Client: My target is HigA, an HTH-type transcriptional regulator and antitoxin from unclassified Porphyromonadaceae: MNTVLPKYPTHPGTLIKEELIEMGNTTQKELASSLGITPSYLSEVINGKRAINASLAIGLEEVFGISAEYWLRFQAQYDLDILRISRINKPITKKSDQLFYEKEFTV

My starting design is an 87-residue minibinder: SEEEEMERRAAELEAELKEIEKRDVAKIEAGEFTEESLAAAIREMEELVERYEEVYGGAHLALFRPLRMLMKLYREQGRQEAARALQ

Predicted structure:
């Protein structure tokens, strides 16, 4: 049960870079080739500009061993955290009261 | 408080993981795992991952470090199985 909303969520793409460094036997370019994607596409994922989708998650499982389900859970949690932070900073404003006042004055 | 209890449990898990990493990475590098002791180390890490999930939830990035350690043990098991197949 995790109820803590991080102030600065970390995109799970950063874990791909960390794992490349830890393993030490594969370049980022070689990983992109193994995953069937361009180096530019992989760079965008690592830098948090692109989500880890199911196809990529399966590829990451094949290369790193960590199951696709974990990669997808990490991505989904990141997406939720970002949206929740956005809603704290810019809450949805109810407009029903405003519409009520406009009707009274215009009628 | 429940939040203080969860923080305490998290710190205990992280300390336990650190000790397991130190011990078992050294054993991998030294070639000291038997098939039996490696299976036991894998079970220990599988149980630790479950406890991490209880504390952090199944989608928290804190899970990555224990998962990485578990993957190291699985790779060593695969390496030993491949080596036995060549005998």
């Amino acid at each position: 049960m995790n109820t803590v909303l991080p102030k600065y969520p970390t995109h799970p793409g950063t874990l791909i870079k960390e794992e490349l460094i830890e393993m030490g036997n594969t370049t980022q370019k070689e990983l992109a080739s193994s995953l069937g994607i361009t180096p530019s596409y992989l760079s965008e994922v690592i830098n948090g500009k692109r989500a880890i989708n199911a196809s990529l998650a399966i590829g990451l499982e094949e290369v790193f061993g960590i199951s696709a389900e974990y990669w997808l859970r990490f991505q989904a949690q990141y997406d939720l955290d970002i949206l929740r932070i956005s809603r704290i900073n810019k809450p949805i404003t109810k407009k029903s009261d405003q519409l009520f006042y406009e009707k009274e004055f215009t009628v | 408080s429940e939040e203080e209890e969860m923080e305490r449990r998290a710190a205990e898990l992280e300390a336990e993981l650190k000790e397991i990493e130190k011990r078992d990475v050294a054993k991998i590098e030294a070639g000291e795992f038997t098939e039996e002791s490696l299976a036991a180390a894998i079970r220990e890490m599988e149980e630790l991952v479950e406890r991490y999930e209880e504390v952090y939830g199944g989608a928290h990035l804190a899970l990555f470090r224990p998962l990485r350690m578990l993957m190291k043990l699985y790779r060593e098991q695969g390496r030993q199985e491949a080596a036995r197949a060549l005998q």

How does it sit?

Consultant: Every structure and outcome here is computed, and none of these binders has been made or measured. Helix 3 of the binder lays L61, L63, F64, L67 and M71 across a largely hydrophobic target patch that includes L15, I66, Y70, W71 and F74. On one side, binder R68 and K72 form salt bridges with the target's E18, E19 and E22. On the other, binder E53 in helix 2 pairs with target R73 and hydrogen-bonds to Y70.

Client: What about G58->K with A59->G, in the binder loop before helix 3? G58 grazes target Y70 and R73, while A59 rests against target R73 and Q77.

Consultant: This mutant ranks higher and becomes the baseline. K58 lies against target R73, G59 keeps only faint contacts, and binder F64 gains target E19. Lysine's long carbon chain may offer useful packing despite the like charges, or the relocated glycine may relax the loop; the replacements can't be judged separately.

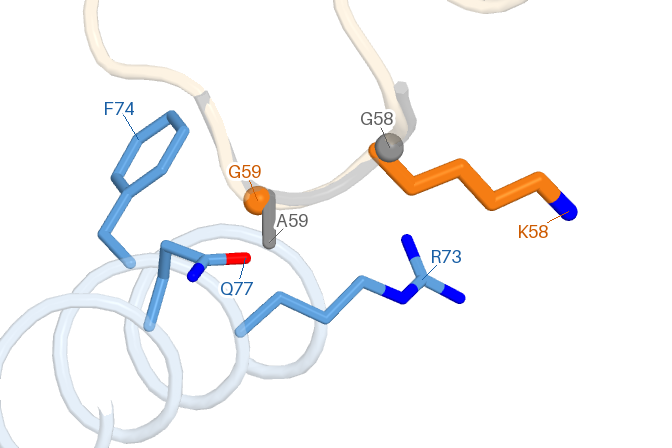
G58->K and A59->G beside target R73, F74 and Q77, with old side chains gray, new ones orange and target residues blue. Here and below, any dashes link polar atoms that lie close in one sampled model; a bond that most other predictions lack is treated as absent in the text.

Client: And E7->Y, V49->E and L63->F? E7 in helix 1 has no lasting contact, V49 in helix 2 skims target Y70, and L63 sits against target Y70 and F74.

Consultant: Computed binding goes down sharply, and no reliable pose emerges. A new charge or a bulkier ring near target Y70 could be responsible, but there are no contacts to check that against.

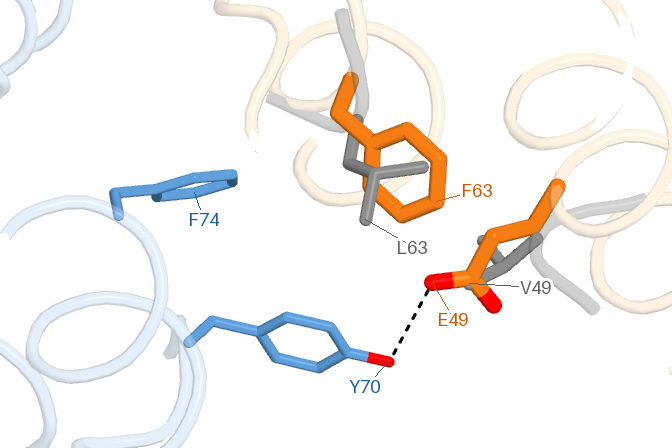
V49->E and L63->F with target Y70 and F74.

Client: How do V49->I, Y56->F and F64->L fare? In helix 2, V49 and Y56 brush target Y70 and N2 respectively. Binder F64 nestles among target L15, E19, I66 and W71.

Consultant: The mutant ranks far lower. I49 still brushes target Y70 and F56 makes no steady contact. L64 reaches only target L15 and F74, while binder L61 and L63 lose some packing. Leucine probably can't fill the ring's space, though the other replacements may contribute.

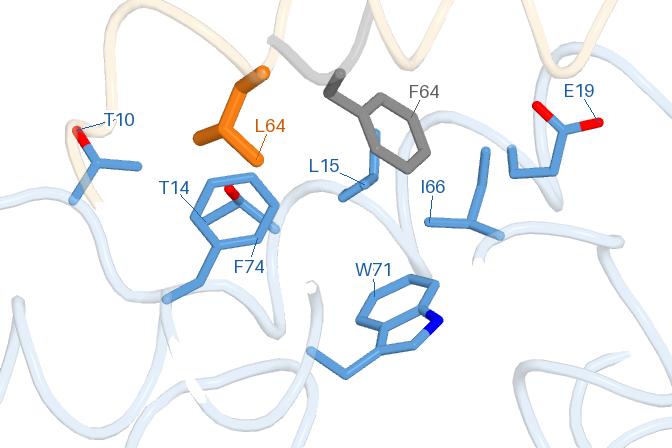
F64->L among target T10, T14, L15, E19, I66, W71 and F74.

Client: What does L63->W do alone, where leucine meets target Y70 and F74?

Consultant: It sends computed binding steeply down, leaving the binder without a dependable placement. The space beside those two rings seems too tight for tryptophan, which would also fit the earlier mutant containing phenylalanine here.

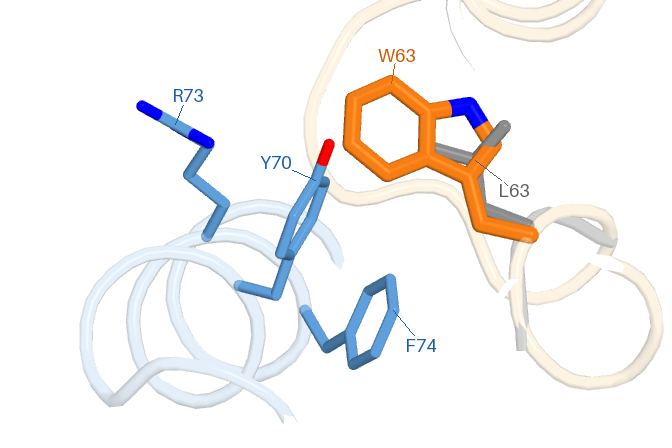
L63->W laid onto the baseline pose, with target Y70, R73 and F74.

Client: Take G57->Y, F64->M and L67->I. Loop residue G57 grazes target N2, F64 occupies its site by target L15 and W71, and L67 leans on target I66 and Y70.

Consultant: That combination ranks far below the baseline, and its pose is uncertain. Losing the flat ring, adding a branch near the helix backbone or stiffening the loop could each disturb the fit.

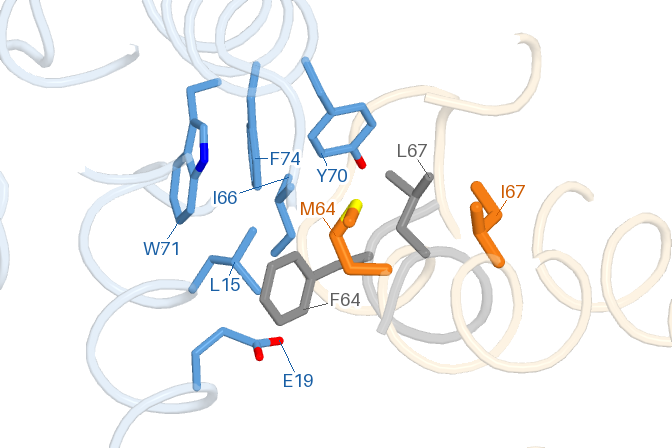
F64->M and L67->I with target L15, E19, I66, Y70, W71 and F74.

Client: What about E53->K? The glutamate hydrogen-bonds to target Y70.

Consultant: Computed binding goes down a long way. Yet lysine keeps a hydrogen bond to target Y70 and packs against it, so those contacts don't explain the drop. Charge may, since target R73, the glutamate's partner in the starting design, would repel a lysine.

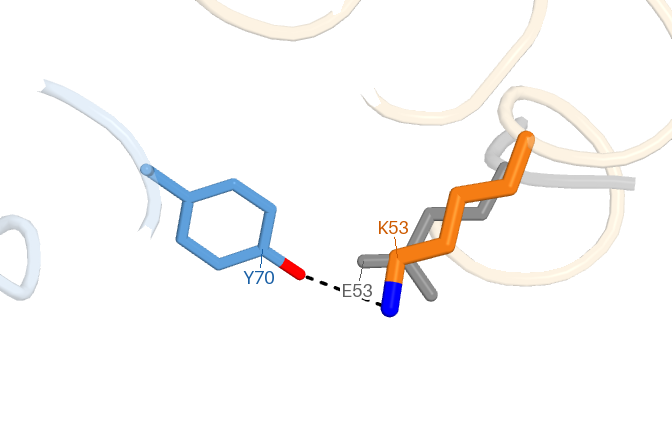
E53->K beside target Y70.

Client: And M6->S in helix 1, where methionine touches target M1?

Consultant: The ranking is about unchanged, so the baseline stays. Serine has no lasting contact, suggesting that this touch at the tip of the target chain matters little.

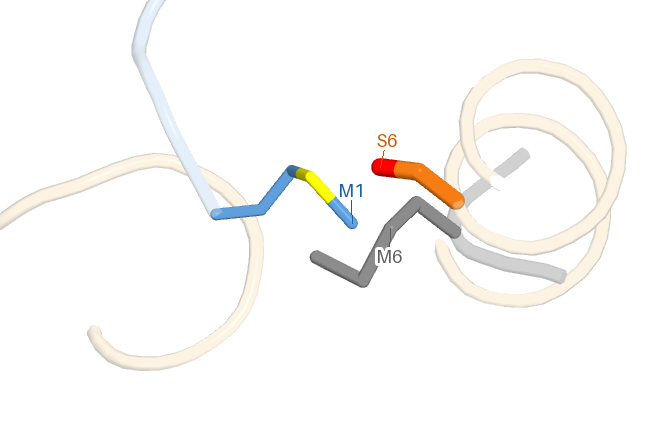
M6->S with target M1.

Client: What happens with L61->P and F64->A? L61 covers target T10, P12, L15 and F74, and F64 contacts target L15, E19, I66 and W71.

Consultant: This mutant ranks much lower, with no trustworthy pose. Alanine removes the ring, and proline restricts the backbone at the start of helix 3, so two neighboring hydrophobic contacts may suffer together.

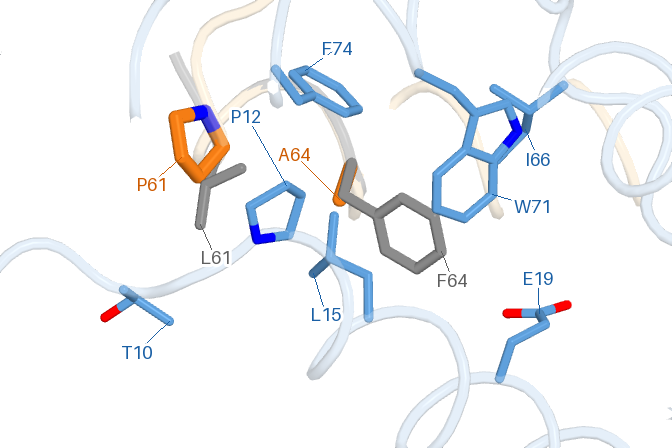
L61->P and F64->A laid onto the baseline pose, with target T10, P12, L15, E19, I66, W71 and F74.

Client: How about K58->P, at the loop lysine that lies along target R73?

Consultant: Computed binding holds roughly level, and lysine stays in the baseline. Proline only skims target Y70, R73 and F74, so the lysine's packing appears dispensable.

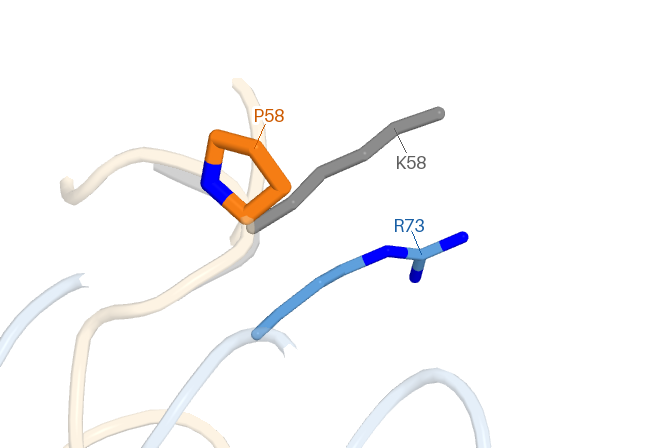
K58->P next to target R73.

Client: Consider E53->I with L61->M. E53 has its hydrogen bond to target Y70, and L61 meets target T10, P12, L15 and F74.

Consultant: The pair ranks lower. Methionine keeps the leucine's partners and adds target H11, whereas isoleucine hardly reaches target Y70. Losing the acid and its hydrogen bond is the likelier cost, although this mutant doesn't isolate it.

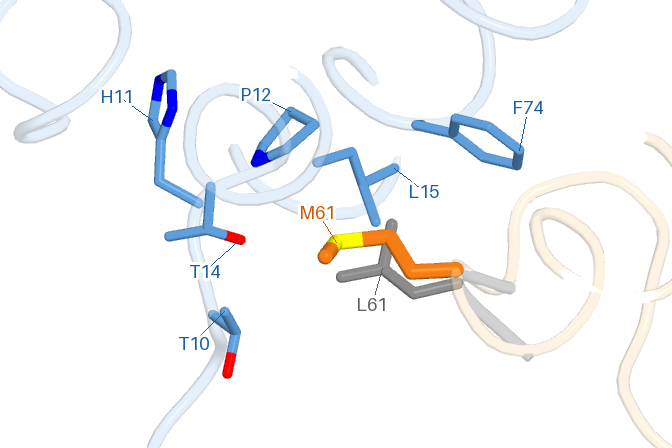
L61->M among target T10, H11, P12, T14, L15 and F74.

Client: What of M6->Y, H60->R and F64->W? M6 touches target M1, loop residue H60 brushes target F74, and F64 sits among target L15, E19, I66 and W71.

Consultant: Down goes computed binding, by a wide margin, and the binder finds no convincing placement. Tryptophan may be too large for a site that suits phenylalanine's shape, but the other replacements cloud that reading.

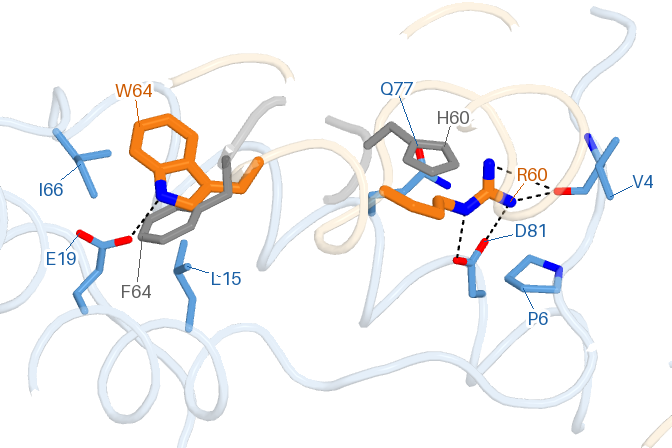
H60->R and F64->W with target V4, P6, L15, E19, I66, Q77 and D81.

Client: And A10->R, L61->F and L63->E? A10 in helix 1 has no regular partner. L61 covers the patch around target P12, and L63 meets target Y70 and F74.

Consultant: They rank far lower. The pose shifts, with F61 against target P6 and T10, E63 keeping only target F74, and R10 unengaged. Binder F64 loses target E19, I66 and W71, and gains such as a salt bridge from E53 to target R73 don't compensate. Extra bulk at 61 or a charge on the aromatic patch plausibly displaces the helix.

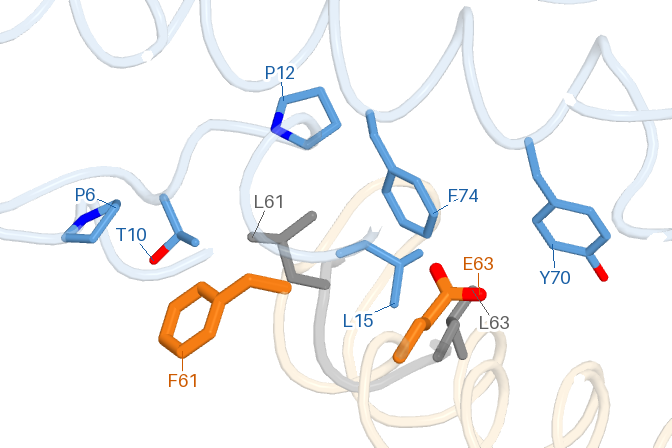
L61->F and L63->E with target P6, T10, P12, L15, Y70 and F74.

Client: What about E7->V with E53->F? E7 has no steady partner, and E53 hydrogen-bonds to target Y70.

Consultant: Computed binding goes well down. V7 stays uninvolved, and F53 packs against target Y70 without the hydrogen bond. Binder L63 loses target Y70, and binder L67 loses target I66. As with lysine and isoleucine, the result suggests that position 53 prefers an acid.

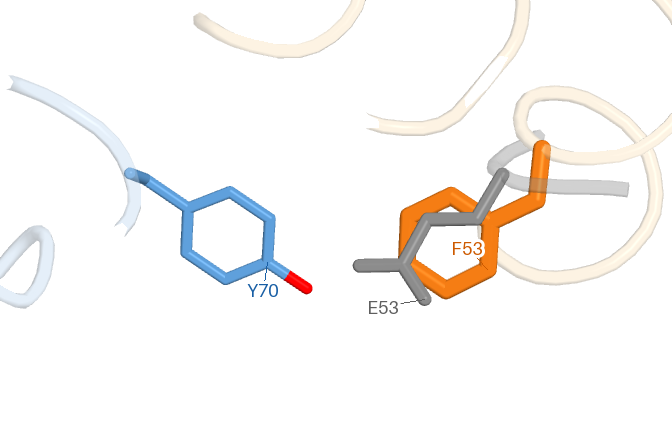
E53->F beside target Y70.

Client: How do L61->Q, Y74->K and G78->K fare, all in helix 3? L61 contacts target T10, P12, L15 and F74, while the other two have no lasting contacts.

Consultant: This mutant ranks higher, and all three replacements enter the baseline. Each hydrogen-bonds to the target's backbone: Q61 at T10, K74 at G65, and K78 at E62 and V63. Binder F64 trades target E19 and I66 for T10 and H11, and binder L63 loses target Y70 as V49 gains it. Lysines suit the exposed carbonyls where a target helix ends, and the new bonds may secure both ends of the interface, though no single replacement can take the credit.

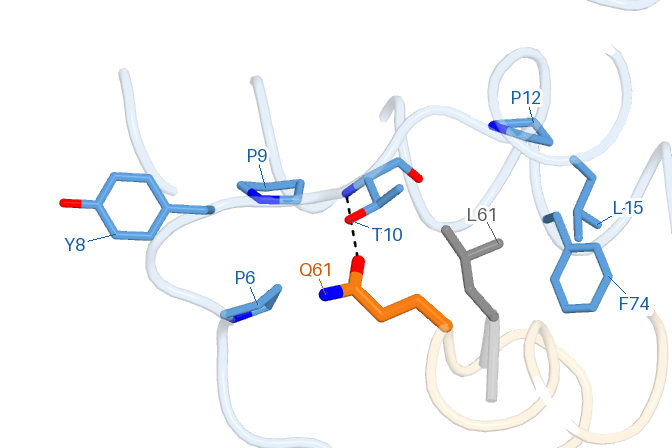
L61->Q with target P6, Y8, P9, T10, P12, L15 and F74.

Client: And M45->A, at a helix 2 position with no steady target contact?

Consultant: It makes no appreciable difference to the ranking and isn't kept. Alanine doesn't engage the target either, which probably explains why.

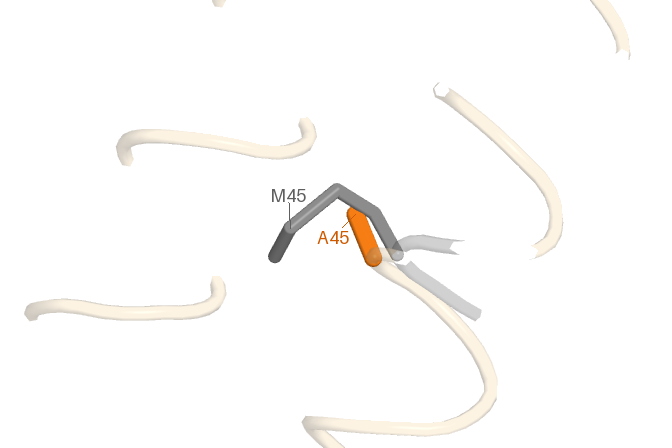
M45->A, with no target residue near enough to draw.

Client: What about H60->L and R75->H? H60 grazes target F74, and R75 in helix 3 now forms salt bridges with target E19 and E22.

Consultant: Computed binding goes down heavily. L60 gains packing on target T10, P12 and F74, but binder Q61 loses its hold on T10. H75 gives up the salt bridges and merely brushes target M23. Leucine may crowd out the glutamine, while histidine, short and mostly neutral, is probably a poor substitute for arginine.

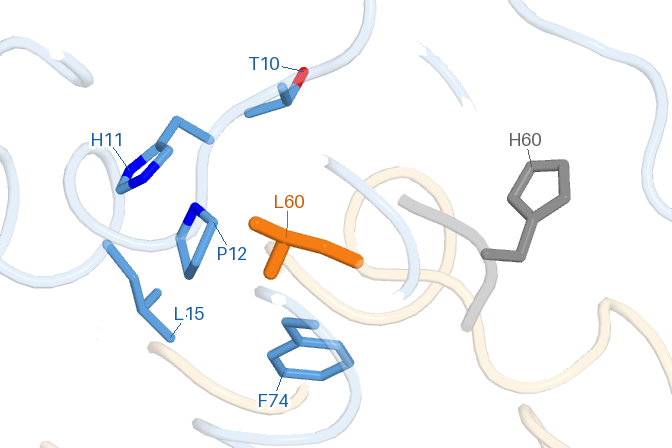
H60->L, with the old binder laid onto the new pose, near target T10, H11, P12, L15 and F74.

Client: What does L67->V do? In this baseline the leucine contacts target I66, Y70 and F74.

Consultant: It ranks higher and is carried forward. Valine keeps target I66 and F74, and binder M71 gains target W71 while losing L15. The smaller side chain may let the helix settle differently. The contacts explain this only partly, since binder E53 also loses its hydrogen bond to target Y70, and Q61 some packing on target T10.

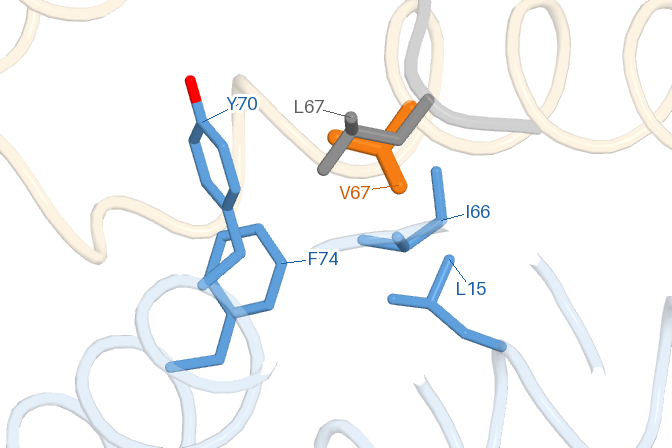
L67->V with target L15, I66, Y70 and F74.

Client: Which design comes out best overall?

Consultant: The one carrying G58->K, A59->G, L61->Q, L67->V, Y74->K and G78->K, which ranks far higher than the start and has a confidently predicted interface: SEEEEMERRAAELEAELKEIEKRDVAKIEAGEFTEESLAAAIREMEELVERYEEVYGKGHQALFRPVRMLMKLKREQKRQEAARALQ

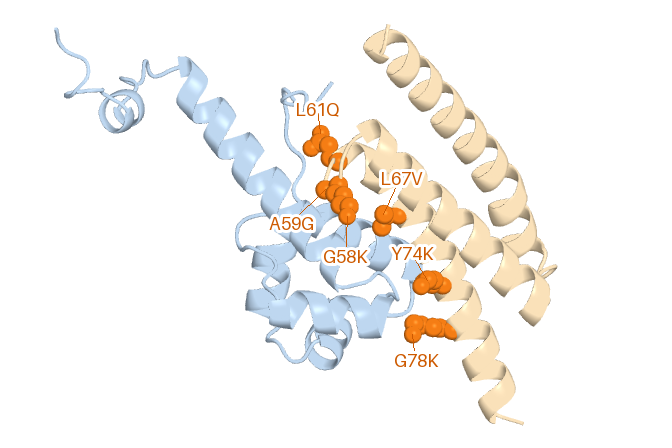
The whole final complex, with the target pale blue, the binder pale orange and side chains that differ from the start as orange spheres.

Client: So what does this target want from a binder?

Consultant: The predictions favor a helix with closely sized hydrophobic side chains, namely L63, F64, V67 and M71, over target L15, I66, W71 and F74. Valine outranks leucine at 67. Every mutant replacing F64 ranks far lower, although each carries other replacements too.

Around that core, they favor an acid at binder 53 facing target R73, and positive charges at 68, 72 and 75 facing target E18, E19 and E22. As a group, Q61, K74 and K78 are favored as hydrogen-bond partners for the target's backbone. Binder positions 6, 45 and 58 tolerate the replacements tried. The predictions argue against large rings or an acid at 63, giving up phenylalanine at 64, and removing the complementary charges at 53 or, less certainly, 75.